The starting design was a 78-residue helical minibinder directed at a bacterial HTH arsR-type domain-containing protein.

Target sequence: MKLTEKKVADICKALGDPTRIKIIKLLSSRGRILCVGAIAHELGISQPAVSQHLKVLKSIGLIDDRRAGCHVHYCVCGDTLGQYKKEFDELFKLLGRCCSHLYEDD

Starting binder sequence: SRNLETLASLASRLARNPTEESVEDLVEFIKSSEPSTEELLFVSLYILVQALDRDEESDRFAGRAMRRIAEVLERRSG

Folding the sequences together gives this model.
């Protein structure tokens, strides 16, 4: 995947909303796959509002979805961060303290 | 590498002291040093990572910094 100014701008726009940062923090701090309902409960906002935020985060590749039974669950996309690993070893060293949380299974 | 070190330092300061001044310091450096696209992605992800253990005020100013970085990138391409 090529890194372009447009891609970086889109990522920055998606993260320019504190609610979306809170969603990333929630998914990262637990290393878990959470459904819309769980995210909405933790943040105290409606499920439709969470769904719209998740659509934005998914559109830029920061989160991914997984089906688990009748629900869709979300997690931080470690594959997106890993795609830059070969080219940005120093970046991943700086992020290393948090990477175990992003890839950790329950 | 020197841009990365300064960007990381400014992002850390923003995380520890989430104020308009911290955002402005970061943005002014970005405007003056014209970091590469890769450096801007790095600082953006670093701001996010630095905010992970912090409060809602940190989330607010991290978001503001992200919007400012997006504006800089859009002006470069426009």

The binder lay against the target mainly through its third and fourth helices. Helix 3 presented leucines and a phenylalanine to a largely nonpolar surface that included target Val8, Leu15, Ile24, Leu81 and Leu91. Helix 4 ran past target Cys12 and Gly16 and formed salt bridges with Lys13, Lys22 and Lys25. All structures and changes in binding came from computation, and none was checked by experiment. Each round edited the template, meaning the best design up to that point, and was compared with it.

In round 1, Leu73→His appeared in the predictions to compromise binding severely. Binder Leu73, in helix 4, had rested against target Glu5, Val8 and Ala9, whereas the variant could not be placed reliably. A polar ring was probably a poor match for this mostly aliphatic patch.

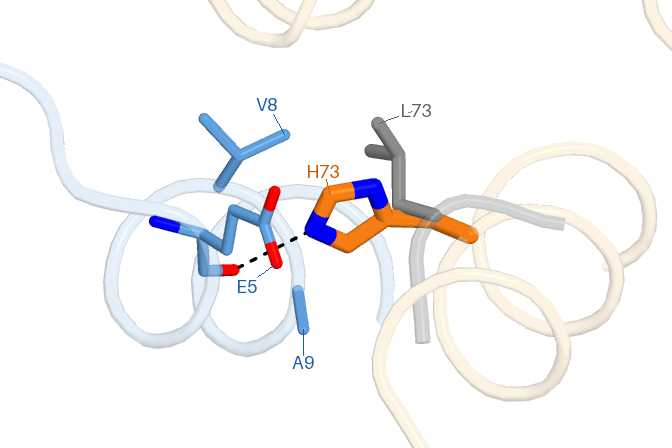
Leu73→His beside target Glu5, Val8 and Ala9, with the old side chain gray, the new one orange and target residues blue. Here and below, any dashes link polar atoms that lie close in one sampled model; the text goes by what most predictions agree on, which may be fewer bonds.

Round 2 brought Ser44→Gln, which was predicted to worsen binding greatly. The helix 3 serine had only grazed target Cys12, and the variant had no dependable binding mode. The longer amide may have lacked room there.

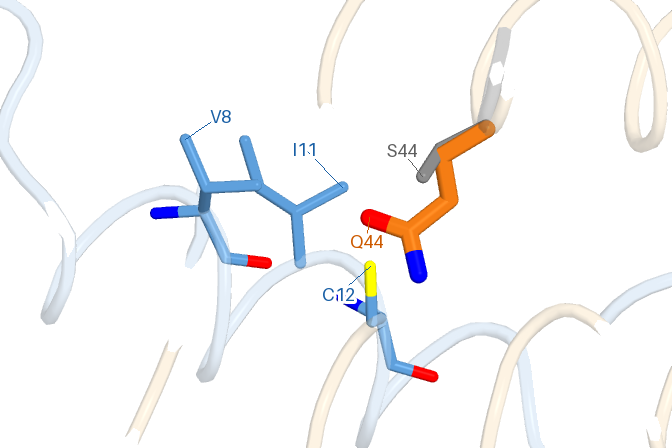
Ser44→Gln, overlaid on the template's pose, with target Val8, Ile11 and Cys12.

In round 3, the computed effect of Ala51→Val with Leu73→Lys was strongly detrimental. Binder Ala51, late in helix 3, had hydrogen-bonded to target Lys25 through its backbone. Valine could have distorted that geometry, or lysine could have brought charge too close to target Val8, but the model was too uncertain to distinguish these.

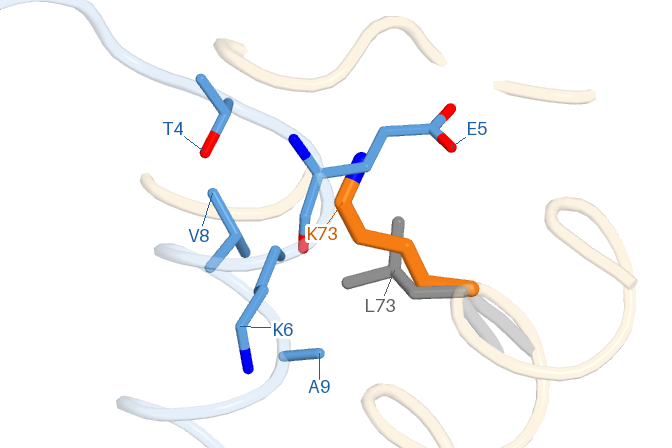
Leu73→Lys, overlaid on the template's pose, with target Glu5, Val8 and Ala9.

Between the template and round 4's Leu45→Val, Ala62→Arg variant, the better predicted binder was the template, by far. Binder Leu45 had reached target Leu81, while Ala62 in helix 4 had brushed target Ile21. No reliable complex emerged, possibly because valine fell short or arginine crowded a nonpolar spot.

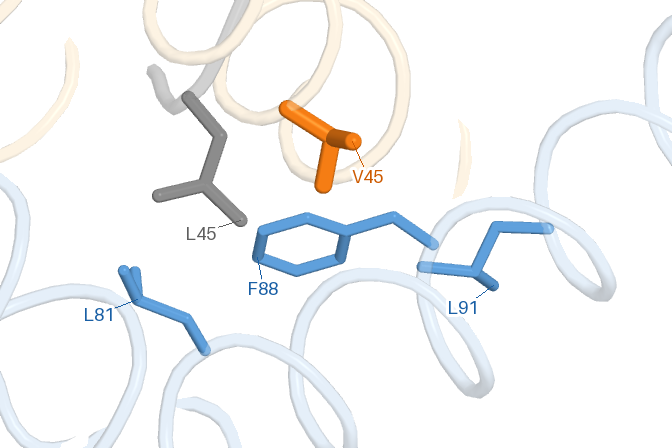
Leu45→Val with target Leu81, Phe88 and Leu91.

The Ala70→Gln variant of round 5 was modelled to bind much worse. The helix 4 alanine had nestled against target Cys12 and Lys13. With glutamine the placement became uncertain, and replacing a methyl group with a polar amide may have been costly.

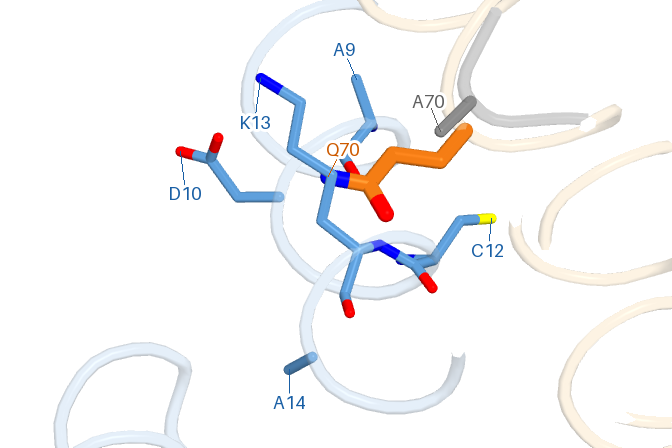
Ala70→Gln, overlaid on the template's pose, with target Ala9, Cys12 and Lys13.

In round 6, Arg67→Ser with Arg76→Val seemed to diminish predicted affinity. Binder Arg67 had lain against target Gly16 and hydrogen-bonded to its backbone, whereas Arg76 had only skimmed target Glu5. Serine was probably too short to keep that bond, although the unresolved pose left either helix 4 edit a possible cause.

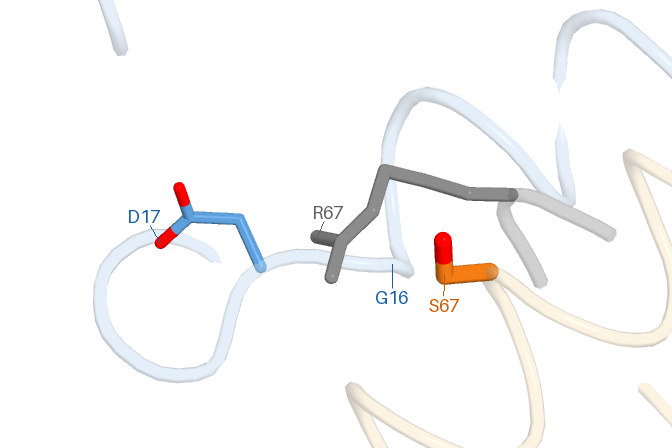
Arg67→Ser with target Gly16 and Asp17.

In round 7, Thr37→Lys with Ala51→Tyr appeared to weaken computed binding sharply. Binder Thr37, early in helix 3, had contacted target Glu5, but the prospect of a charge pair yielded no credible complex. The tyrosine might also have disturbed the backbone bond to target Lys25.

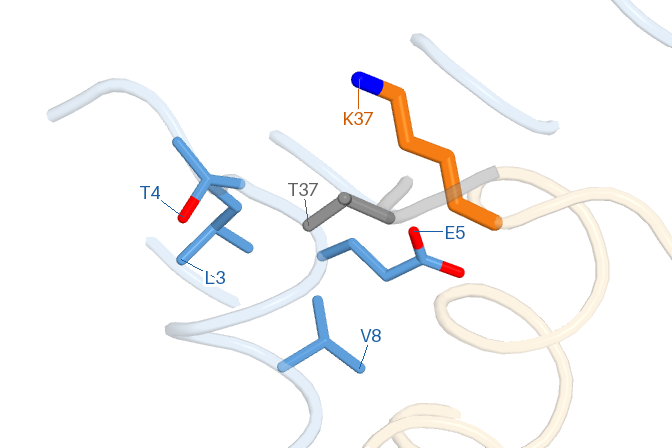
Thr37→Lys with target Leu3, Thr4, Glu5 and Val8.

Round 8 combined Glu56→Asp and Ala70→Tyr, which left predicted binding about where it was. The shorter Asp56 still touched target Lys22 but lost the salt bridge. Tyr70 kept the contacts with target Cys12 and Lys13 and added Ala9, while binder Glu74 lost its packing and salt bridge with Lys13. Gains and losses may have cancelled, and the tolerance of tyrosine suggested that bulk alone had not been glutamine's problem. The template was retained.

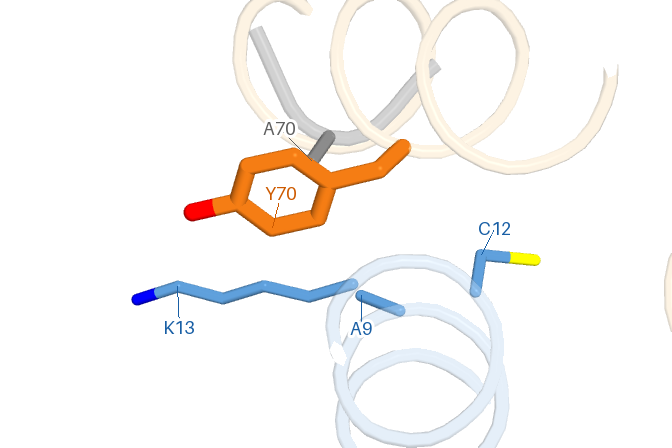
Ala70→Tyr with target Ala9, Cys12 and Lys13.

The modelled effect of Leu41→Met with Ala51→Tyr, in round 9, was highly unfavorable. Binder Leu41 had fitted among target Leu3, Val8 and Tyr84, and the variant found no convincing position. Tyr51, shared with round 7, was a suspect, but the more flexible methionine could also have contributed.

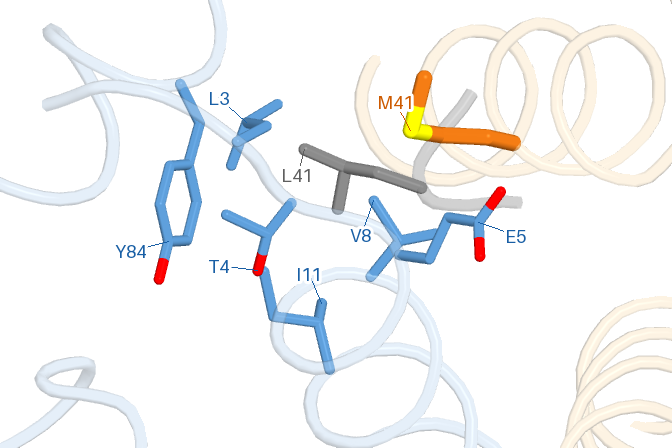
Leu41→Met with target Leu3, Val8, Ile11 and Tyr84.

Of the template and round 10's Leu41→Ile, Tyr46→His variant, the template was expected to bind far better. Binder Tyr46, also in helix 3, had made no persistent target contact, so histidine might have acted through the binder's fold. Alternatively, isoleucine's branching may have fitted poorly near target Leu3 and Val8. The variant's placement was too doubtful to tell.

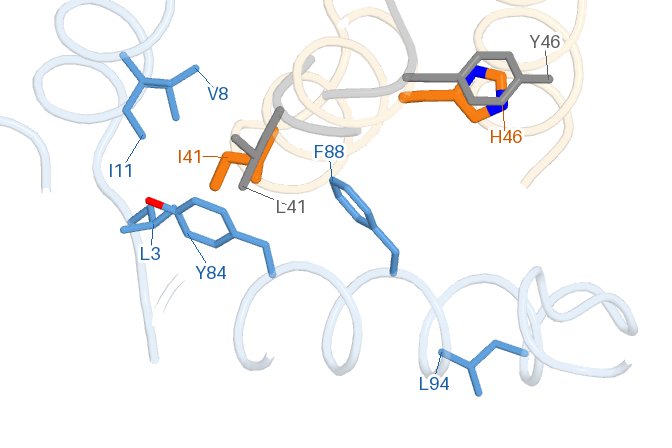
Leu41→Ile and Tyr46→His with target Leu3, Val8, Tyr84 and Leu94.

The Met66→Asn variant of round 11 was predicted to bind better. The helix 4 methionine had leaned on target Cys12 and Leu15. Asparagine gave up Cys12 but stayed against Leu15 and hydrogen-bonded to its backbone, which plausibly compensated for placing an amide at the interface. Binder Thr37 also gained a hydrogen bond to target Glu5, and Leu48 reached target Ile21, while Glu38 drew back from target Leu3. This variant became the template.

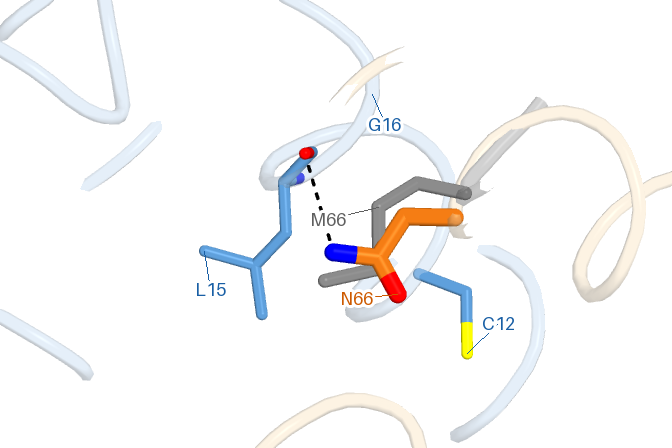
Met66→Asn with target Cys12, Leu15 and Gly16.

In round 12, Glu38→Arg with Leu41→Val seemed to cut computed affinity drastically. Binder Glu38 had been only marginally in contact with target Leu3, Glu87 and Phe88, whereas Leu41 had sat against Leu3, Val8 and Ile11. The variant gave no trustworthy complex. As before, leucine's shape may have mattered, though the charge reversal could have been responsible.

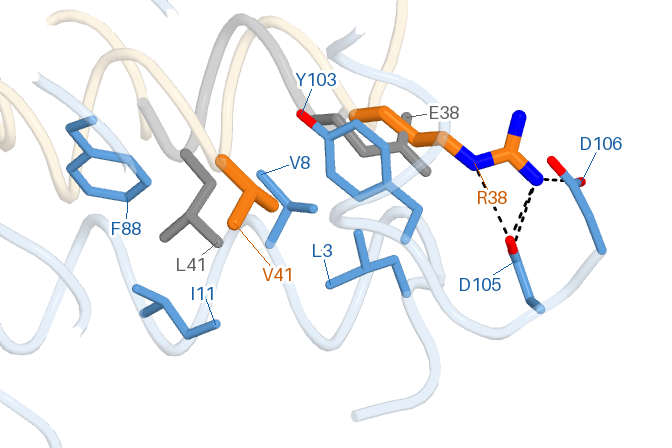
Glu38→Arg and Leu41→Val with target Leu3, Val8, Ile11 and Phe88.

In round 13, Thr37→Leu with Leu73→Val appeared to boost predicted binding. Leu37 forfeited the hydrogen bond to target Glu5 but packed against Thr4 as well as Glu5 and Val8. Val73 kept target Val8 and Ala9 and regained Glu5. Binder Glu38 returned to target Leu3, while Leu41 lost Val8. Aliphatic side chains seemed to suit this end of the target's first helix, although neither edit could be credited alone. Both were carried forward.

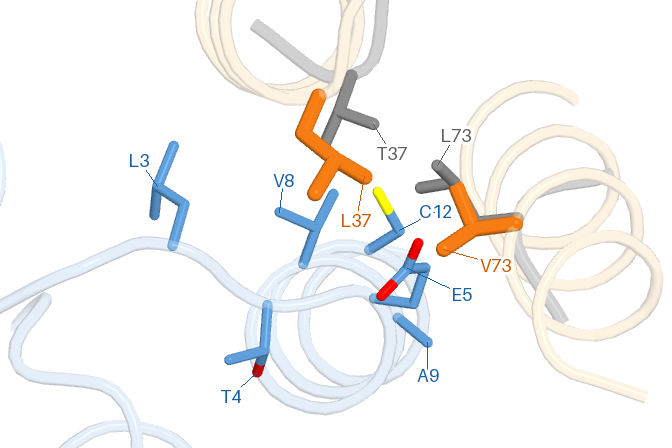
Thr37→Leu and Leu73→Val with target Thr4, Glu5, Val8 and Ala9.

Round 14 paired Leu48→Asn with Asp59→Glu, which worsened modelled binding greatly. Binder Leu48 had occupied the hydrophobic patch of target Leu15, Ile21 and Ile24. Asp59 had touched target Pro18 and Ile21 and formed a salt bridge with Lys25. The variant could not be positioned with confidence, perhaps because the amide lacked a polar partner or the longer acid misaligned the bridge.

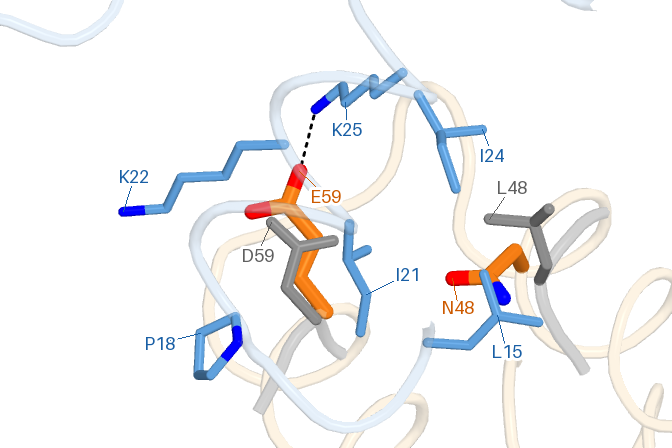
Leu48→Asn and Asp59→Glu with target Leu15, Ile21, Ile24 and Lys25.

In round 15, the predicted effect of Arg60→Leu with Ala70→Asn was strongly detrimental. The local contacts did not explain it: binder residue 60 still grazed target Pro18, and residue 70 still met Cys12 and Lys13. Elsewhere, binder Leu37 lost target Thr4, Leu48 lost Ile21, and Glu56 lost its bridge to Lys22. These losses may have outweighed Leu41's recovery of target Val8 and a new backbone hydrogen bond from binder Asp55 to target Lys25.

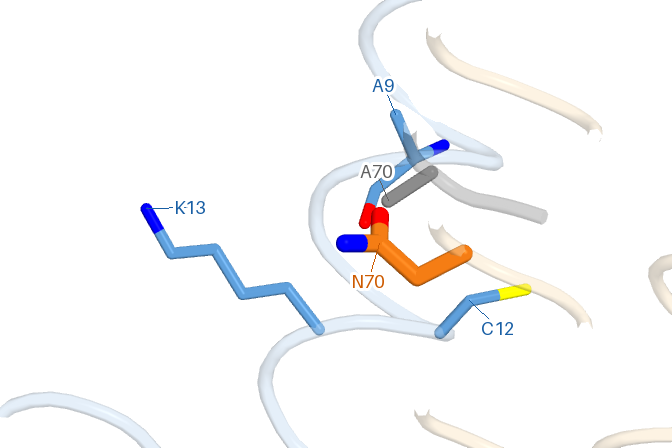
Ala70→Asn with target Ala9, Cys12 and Lys13.

Between the template and round 16's Leu4→Arg, Glu56→Trp variant, the better predicted binder was the variant. In binder helix 1, Leu4 had scarcely reached target Glu87, whereas Arg4 packed against it and formed a salt bridge. Trp56 surrendered the bridge to target Lys22 but lay against both Lys22 and Pro18, surfaces well suited to a broad ring. Binder Glu38 also gained a salt bridge to target Lys85, and Leu41 and Leu45 reached target Phe88 and Phe92, respectively. The edits were not separated, and both were kept.

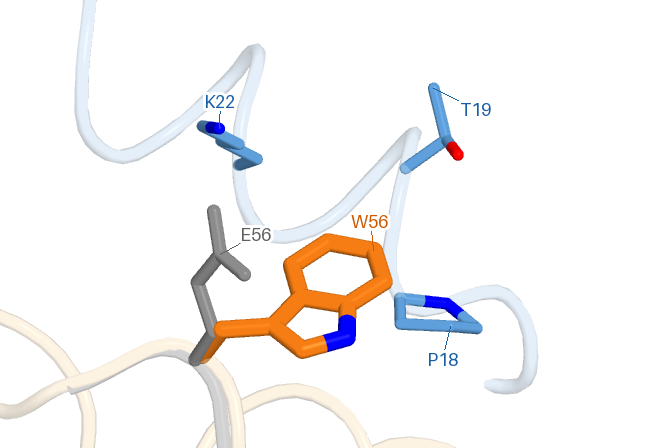
Glu56→Trp with target Pro18, Thr19 and Lys22.

This variant was the best design overall. It carried Leu4→Arg, Thr37→Leu, Glu56→Trp, Met66→Asn and Leu73→Val, had a confidently modelled interface, and was predicted to bind far better than the start.

Final binder sequence: SRNRETLASLASRLARNPTEESVEDLVEFIKSSEPSLEELLFVSLYILVQALDRDWESDRFAGRANRRIAEVVERRSG

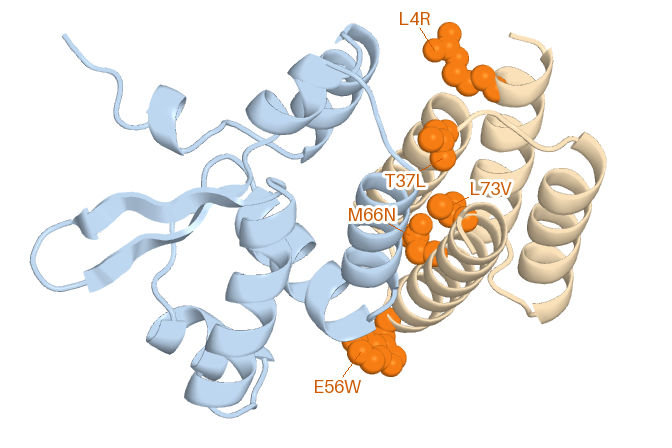
The final complex, with the target pale blue, the binder pale orange and side chains that differ from the start as orange spheres.

For this target, the predictions favored a hydrophobic face on binder helix 3, with Leu41, Phe42, Leu45, Leu48, Val49 and Leu52 covering target residues such as Ile11, Leu15, Ile24, Phe88, Leu91 and Leu95. They also favored aliphatic side chains at binder positions 37 and 73, near target Val8, and an aromatic ring at 56, against target Pro18, though these gains arose in paired edits.

Polar binder residues were favored where they had definite partners: Asn66 and Arg67 at the target backbone of Leu15 and Gly16, and Arg4, Glu38, Asp59 and Glu74 opposite target Glu87, Lys85, Lys25 and Lys13, respectively. Asn66 was the only gain isolated to one edit. The clearest substitutions to avoid were histidine at binder position 73 and glutamine at 44 or 70. On weaker evidence from paired edits, the predictions also argued against replacing binder Leu41, Leu45, Leu48 or Arg67, or enlarging Ala51.